The target is glutathione S-transferase TCHQD from Arabidopsis thaliana.

Target sequence: MQLYHHPYSIDSQRVRLALEEKGIDYTSYHVNPITGKHMDPSFFRMNPNAKLPVFRNGSHIILDTIEIIEYLERIAEVSSGIEDATFNREVVEWMRKIREWESKLFTLAHIPDNRRLYVSKFLRMVVIARMAESPDLASAYHRKLREAYDTEDKLKDPGALRRSKDHLLRLLDEVETKLEGTTYLAGNEFSMADVMLIPVLARLSLLDLEEEYISSRKNLAEYWALVRRRPSYKKVIGRYFNGWRKYATLVKTWMFVRVRSLLRKY

Starting nanobody, numbered sequentially along the chain: QVQLQESGGGLVQPGGSLRLSCAASGFTFSSYAMSWVRQAPGEGREWVSSISGSGGSTYYADSVKGRFTIARDNVKNTLYLLMDSLKSDDTAVYYCARDWRYSGSYDEYFDYWGQGTQVTVSS

Modelled complex:
């Protein structure tokens, strides 16, 4: 089993948490979307939406995060012969609800404009270069270019940003209420619902927003402290959010983008 | 209120083709897997085909593999079943079903059903 992902991608973290909690072995391939590596023609042919993660088991390729998690659930059930009672309708409904919040717009709204615009220009130039290099993929690259402009338009719309924030607040309020009666999101046992939620909370932590969104909610704050102690969290998220790995990743990514921009080699 | 309405059934000769449609309303269509299930006269329900919420994964029963194609249009909220090389064994009422899971593959997970559309394959 192979996973193409990035350690700071929410959906990548979701799939990696699921793999670790189920004890499923996989080969990890890092693809940094800020450097435009997810737009390389070889990767793009396998994944024409250029989204992370990409899961592969032999010739079987799955691109959707929830489909990947449900696939992993079925594999674990078949190999163990034990039906997992913690994977039920409530869990799937939570997964669906949590997925509906658009983290990309929210994240980009919290990045300094000068840094965001520099990376955005770089990525658009990468897409244009790939269109010229791979005419057979040109229409798919053109769709990615249009998506980039649509995102920039949404960032200029105060109503879209407010709706994204309000959606998150309603979601976290629902989570706060649910955690009043249970240890984990869908009950007293850890489930795939928690796997979907934890990277949202980790993103808020990465953006220095814990006080506003997490600490202000007593049950959510206790939950956040609890789930960070899990070995899966430490391996998938904690390892990359603290210390020299975070710093090294930022420096390497910035150097790559700056050097390629200065050389005009996209 | 979840609603599923099948259409496109009818009488066809062996070797013929039909396209079934299922119009969905009352829920976020793209967030649910969908399936086709058929029931021949005097028999139990037989799962035919399933498609994931994204449309990225499709599954077929061995009896229809290579002859039937499942598809969905998440803009029009419509599920399709293209049936080619029809045989008399394909005569059944065909039902559209919503899966409470996102990936779908078996009828044990279906929470809402349409009324069905009759497909008859005879000379």
């Amino acid at each position: 089993m192979q996973l193409y992902h990035h350690p700071y991608s929410i959906d990548s973290q979701r799939v990696r948490l699921a793999l670790e909690e189920k004890g499923i072995d996989y080969t990890s391939y890092h693809v940094n979307p800020i450097t435009g590596k997810h737009m390389d023609p070889s990767f793009f042919r396998m994944n024409p939406n250029a989204k992370l993660p990409v899961f592969r088991n032999g010739s079987h390729i799955i691109l959707d995060t929830i489909e990947i998690i449900e696939y992993l659930e079925r594999i674990a059930e078949v190999s163990s012969g034990i039906e997992d009672a913690t994977f039920n309708r409530e869990v799937v409904e939570w997964m669906r609800k949590i997925r509906e919040w658009e983290s990309k717009l929210f994240t980009l709204a919290h990045i300094p404009d000068n840094r965001r615009l520099y990376v955005s220009k770089f990525l658009r130039m990468v897409v244009i270069a790939r269109m010229a290099e791979s005419p057979d993929l040109a229409s798919a690259y053109h769709r990615k270019l249009r998506e980039a402009y649509d995102t920039e338009d949404k960032l200029k719309d105060p109503g879209a940003l407010r709706r994204s924030k309000d959606h998150l607040l309603r979601l976290l309020d629902e989570v706060e209420t649910k955690l009043e009666g249970t240890t984990y999101l869908a009950g007293n046992e850890f489930s795939m619902a928690d796997v979907m939620l934890i990277p949202v909370l980790a993103r808020l932590s990465l953006l220095d927003l814990e006080e506003e969104y997490i600490s202000s909610r007593k049950n959510l704050a206790e939950y956040w402290a609890l789930v960070r102690r899990r070995p899966s969290y430490k391996k998938v998220i904690g390892r990359y959010f603290n210390g020299w790995r975070k710093y090294a990743t930022l420096v390497k990514t910035w150097m790559f983008v700056r050097v390629r921009s200065l050389l005009r080699k996209y | 209120q979840v609603q599923l309405q099948e259409s496109g059934g009818g009488l066809v000769q062996p070797g013929g083709s039909l396209r079934l449609s299922c119009a969905a309303s009352g829920f976020t269509f793209s967030s649910y897997a969908m399936s086709w299930v058929r029931q021949a006269p005097g028999e139990g329900r037989e799962w035919v085909s399933s498609i994931s919420g994204s449309g990225g994964s499709t599954y077929y029963a061995d009896s229809v593999k290579g002859r039937f194609t499942i598809a969905r249009d998440n803009v029009k909220n419509t599920l399709y079943l293209l049936m080619d090389s029809l045989k008399s064994d394909d005569t059944a009422v065909y039902y559209c079903a919503r899966d409470w899971r996102y990936s779908g593959s078996y009828d044990e997970y279906f929470d809402y059903w349409g009324q069905g559309t009759q497909v008859t394959v005879s000379s």

Every structure and binding outcome described here is computed rather than measured.

## Step 1: W100Y+Y102W

Per the model, W100Y+Y102W probably impairs recognition of the target severely. In the starting binder's CDR3, W100 rests against target N88, R89 and V92, while Y102 lies against target D64, I66 and E67. The mutant has no reliable predicted placement. Ring size and shape may matter at these sites, but neither mutation can be blamed individually. The starting design remains the parent sequence.

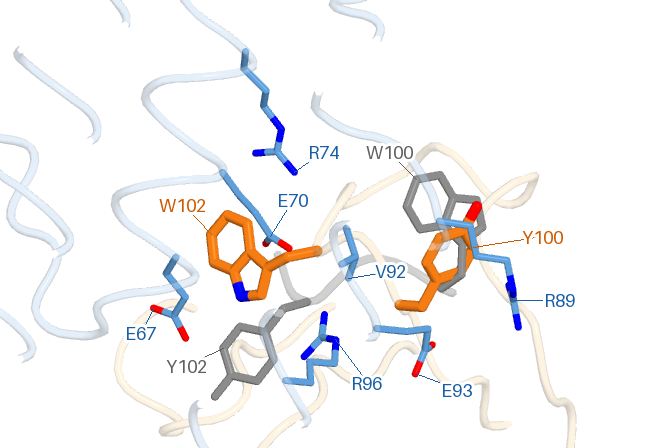
W100Y+Y102W is shown near target E67, E70, R89, V92 and R96, with old side chains gray, new ones orange and target residues blue. Throughout, dashed lines are the polar contacts of just the one model drawn; the text goes by what most predictions agree on, which may be fewer bonds.

## Step 2: S54T+S105Y+Y106W

Introducing S54T+S105Y+Y106W into the binder raises its predicted affinity. CDR3 positions 105 and 106 have no consistent contact beforehand; now Y105 meets target E70, Y71 and R74, and W106 meets target E70 and R74. In CDR2, T54 keeps the hydrogen bond to target E67 and also touches target D64. The larger rings plausibly cover more of this target helix, though the credit belongs to the set. All three mutations carry forward.

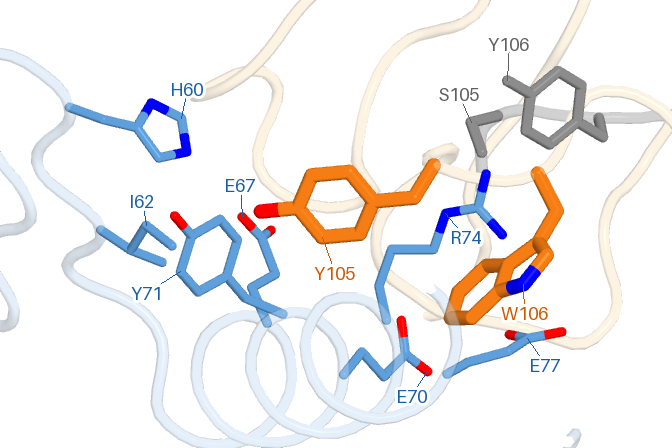
S105Y+Y106W is shown beside target E70, Y71, R74 and E77.

## Step 3: G104N+D107Y

With G104N+D107Y, the binder is predicted to hold the target less firmly. Neither CDR3 position engages the target steadily before or after, and other binder residues even gain contacts, so the contacts do not explain the loss. The parent sequence stays.

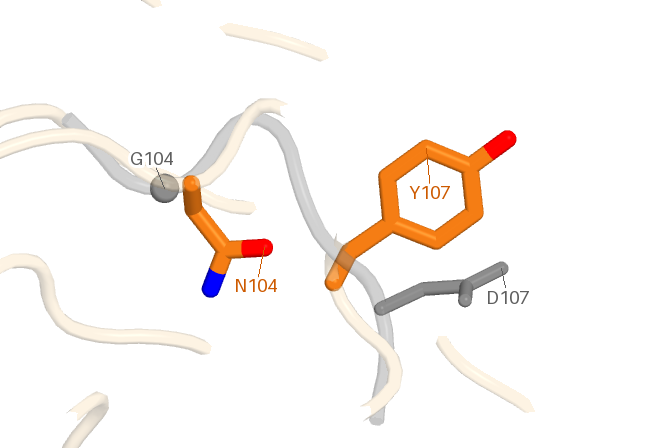
G104N+D107Y is shown with no target residue close enough to draw.

## Step 4: S57T+Y102F

What is modeled here is S57T+Y102F, and it appears to impair binding. In CDR2, S57 only grazes the target, whereas T57 hydrogen-bonds to target E67, but binder S52 loses its own bond to that carboxylate. F102 retains the tyrosine's contacts and adds target D64. Either the rearranged bonding or the missing tyrosine hydroxyl could be responsible. Neither mutation is kept.

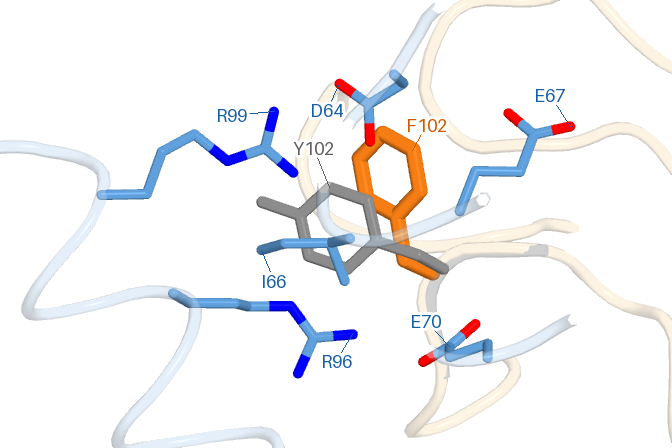
Y102F is shown among target D64, I66, E67, E70 and R99.

## Step 5: Y32D

Per the model, Y32D probably damages recognition greatly. The CDR1 tyrosine lies against target R96, and with aspartate no dependable complex emerges. Although a negative charge might seem a natural partner for arginine, this site likely needs the broad face of a ring. Y32 stays.

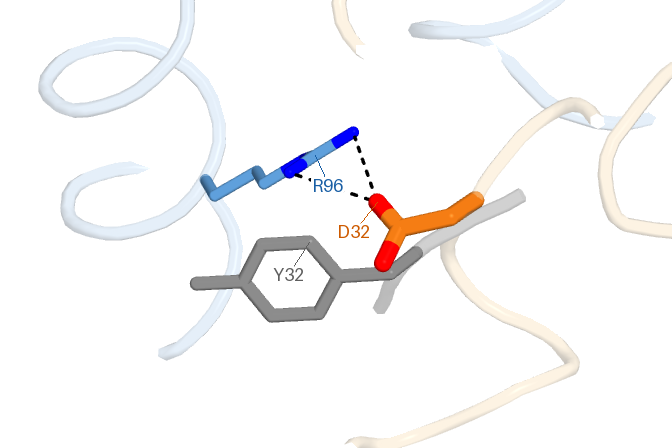
Y32D is shown next to target R96.

## Step 6: S35N+G53S+E108P

Introducing S35N+G53S+E108P raises the binder's computed affinity. G53 in CDR2 only brushes target E67, while S53 hydrogen-bonds to it through both backbone and side chain. N35 in CDR1 and P108 in CDR3 make no lasting contact, like the residues they replace. Extra donors around the carboxylate are the most visible explanation, but effects on loop shape cannot be excluded. All three join the parent sequence.

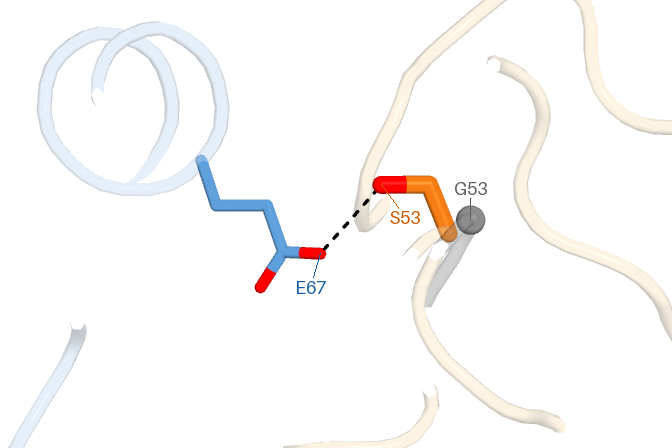
G53S is shown next to target E67.

## Step 7: Y102F

With Y102F alone, the binder is expected to hold the target less firmly. F102 preserves the contacts with target I66, V92 and R96 and the backbone hydrogen bond to target E70, and adds packing against E70 and R99. Elsewhere, binder S53 loses its backbone bond to target E67. Together with step 4, this suggests that the tyrosine hydroxyl suits these charged surroundings, even without an identified bond of its own. Y102 stays.

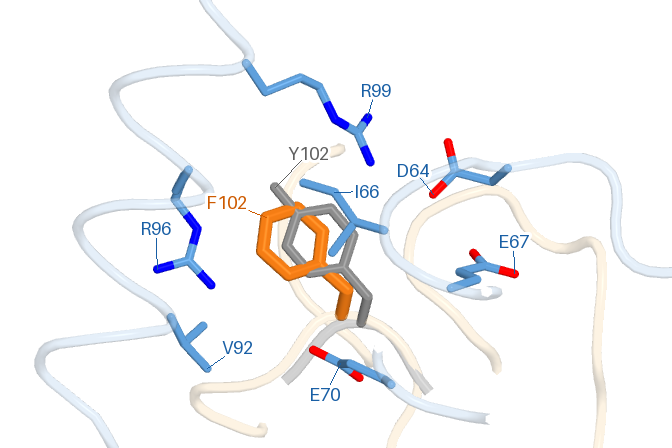
Y102F is shown among target I66, E70, V92, R96 and R99.

## Step 8: D107K

The modeled mutation is D107K, and it appears to leave binding essentially unaffected. The CDR3 aspartate has no stable partner, whereas lysine forms salt bridges with target E77 and E83. Such pairs may repay little more than the cost of shedding water and ordering a flexible side chain. The parent sequence is unchanged.

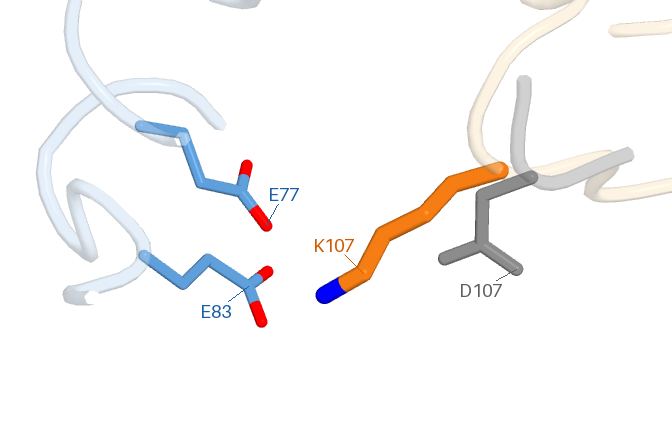
D107K is shown with target E77 and E83.

## Step 9: T54S+D107Y

Per the model, T54S+D107Y probably impairs recognition. S54 keeps the hydrogen bonds to target E67 but gives up threonine's packing against target D64 and E67. Y107 merely skims target R74, and neighboring binder W106 loses contact with target E70. Reduced packing at either site may account for the decline. The pair is dropped.

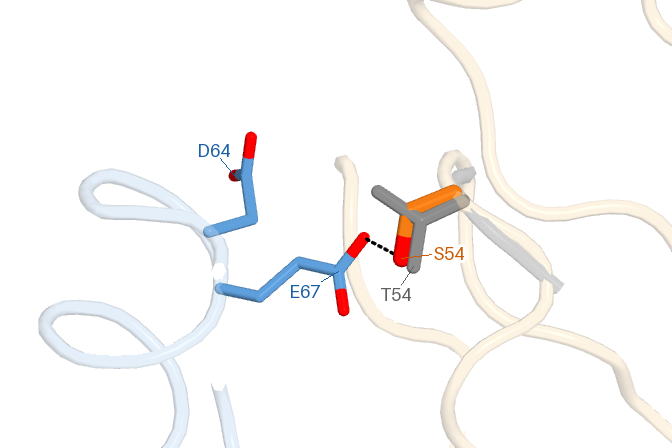
T54S is shown beside target D64 and E67.

## Step 10: Y109D

Introducing Y109D raises predicted affinity. The CDR3 tyrosine has no regular target contact, while aspartate forms a salt bridge with target R89. A close approach between that arginine and binder R98 also disappears, and binder Y105 gains contacts with target E70, Y71 and R74. The acid likely improves the charge balance in a positive patch. Y109D carries forward.

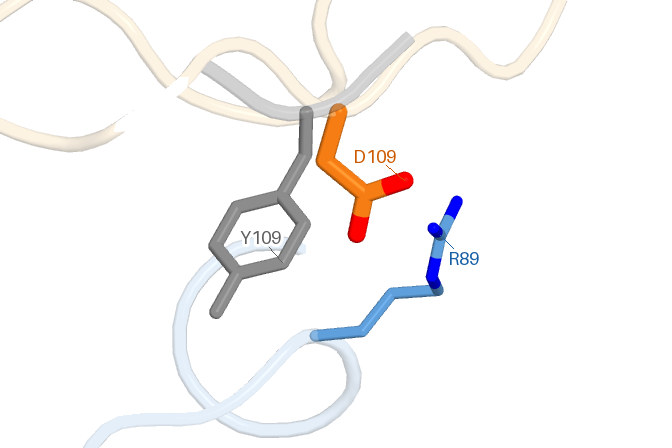
Y109D is shown next to target R89.

## Step 11: T54S+G104N+D109E

With T54S+G104N+D109E, the binder is predicted to hold the target slightly more firmly. S54 again keeps its hydrogen bonds to target E67 while losing packing, N104 finds no steady partner, and E109 only grazes target R89 in place of the salt bridge. These contacts do not explain the small gain. This variant becomes the parent sequence.

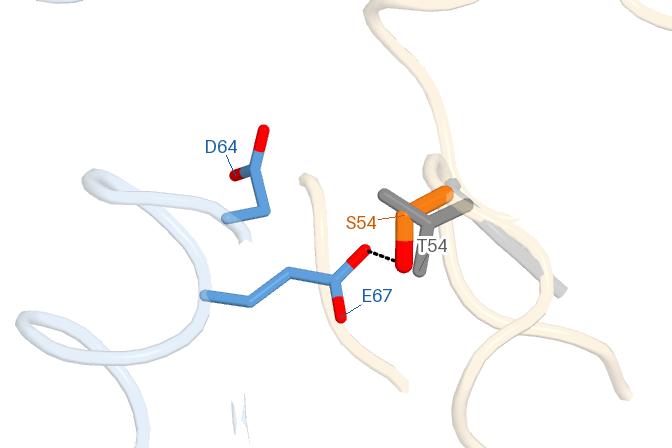
T54S is shown with target D64 and E67.

## Step 12: S57H+D107K+Y112S

What is modeled in this case is S57H+D107K+Y112S, and binding appears about the same. Unlike serine, H57 reaches a target strand, touching H60 and I62 and hydrogen-bonding to the I61 backbone. CDR3 positions 107 and 112 remain unengaged. Binder Y105 exchanges its contact with target E70 for target H60, so gains and losses may cancel. None of the mutations is kept.

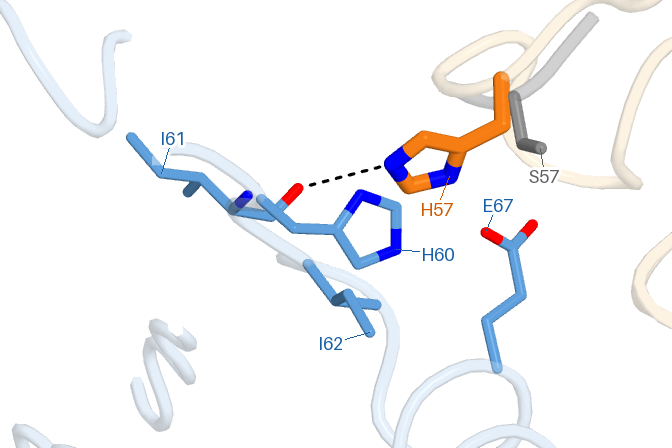
S57H is shown near target H60, I61, I62 and E67.

## Step 13: S57T+D107Y+Y112S

Per the model, S57T+D107Y+Y112S probably leaves recognition intact. None of these positions has a steady contact in the parent sequence, and afterward only T57 brushes target H60. Binder Y105 again trades target E70 for H60, apparently at little cost. The parent sequence stays.

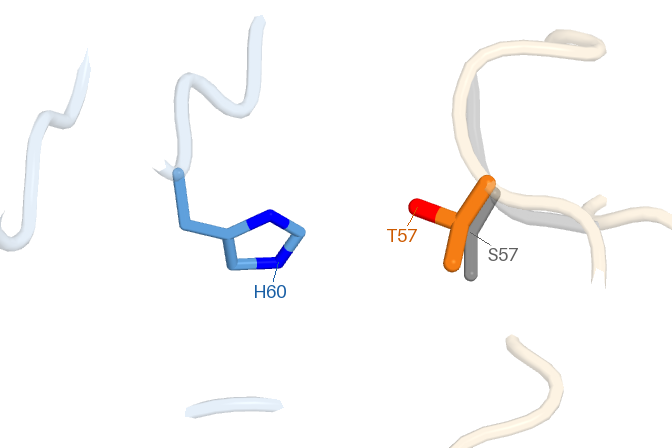
S57T is shown next to target H60.

## Step 14: D107K+Y112S

Introducing D107K+Y112S keeps predicted affinity about level. Neither position contacts the target consistently before or after, and the lysine salt bridges of step 8 are absent, which suggests they are not a dependable feature. The pair is not adopted.

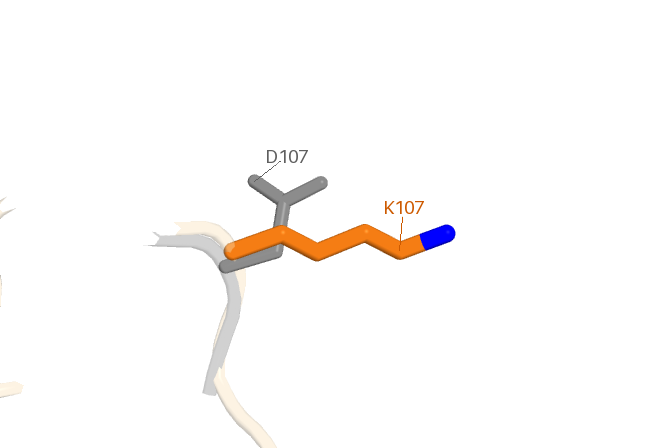
D107K is shown with no target residue near enough to draw.

## Step 15: W100Q

With W100Q, the binder is predicted to hold the target far less firmly. Tryptophan covers target N88, R89 and V92 and makes a backbone hydrogen bond to target R96; the glutamine variant cannot be placed with confidence. A flexible polar side chain presumably cannot replace the broad indole surface, and a need for that surface also fits step 1. W100 stays.

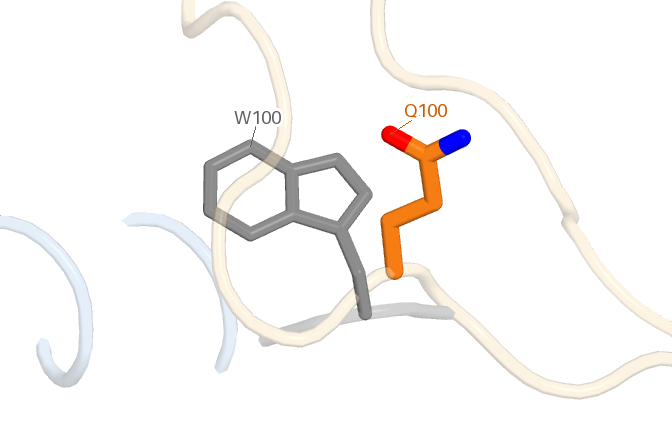
W100Q is shown with the old binder laid onto the new pose and no target residue close enough to draw.

## Step 16: S57T+D107H+Y112S

The modeled combination is S57T+D107H+Y112S, and it appears to leave binding unaffected. T57 gains only a glancing contact with target H60, and positions 107 and 112 still have no partner. Binder Y105 hydrogen-bonds to target H60 but leaves target E70, seemingly another even exchange. The parent sequence is retained.

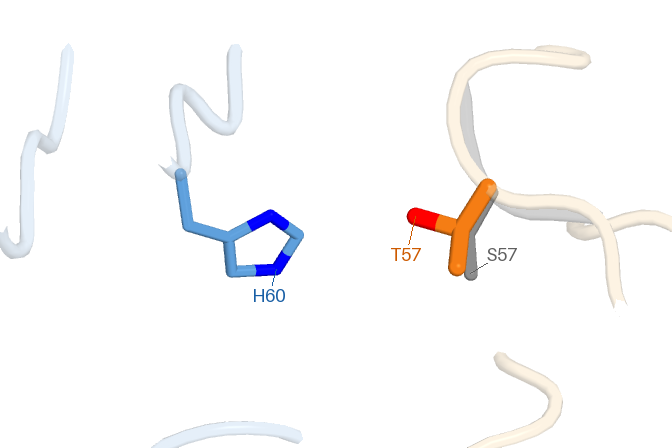
S57T is shown beside target H60.

## What the predictions favor

The best design is the step 11 variant: QVQLQESGGGLVQPGGSLRLSCAASGFTFSSYAMNWVRQAPGEGREWVSSISSSGGSTYYADSVKGRFTIARDNVKNTLYLLMDSLKSDDTAVYYCARDWRYSNYWDPEFDYWGQGTQVTVSS

It differs from the start by S35N+G53S+G104N+S105Y+Y106W+E108P+Y109E. Its predicted binding is far better, and its interface is modeled with confidence.

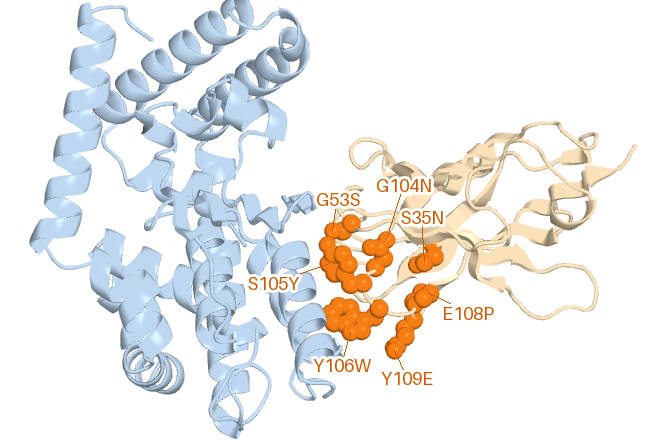
The final complex is shown with the target pale blue, the binder pale orange and side chains that differ from the start as orange spheres.

The predictions favor an aromatic core on the binder: tyrosine at 32 against target R96, tryptophan at 100 over target N88, R89 and V92, and tyrosine at 102 among target I66, V92, R96 and R99. Large rings at 105 and 106 extend the interface around target E70 and R74, although their benefit is seen only in combination.

Around that core, they favor small hydrogen-bond donors facing the target's acids: binder S52, S53 and S54 at E67, binder S103 at E70, and binder T28 at E100. An acidic residue at binder position 109 suits the area around target R89.

They disfavor aspartate at 32, glutamine at 100 and even phenylalanine at 102. New contacts from binder positions 57 and 107 bring no predicted gain in the variants tried, so they are a lower priority than preserving the aromatic core and the donors around target E67.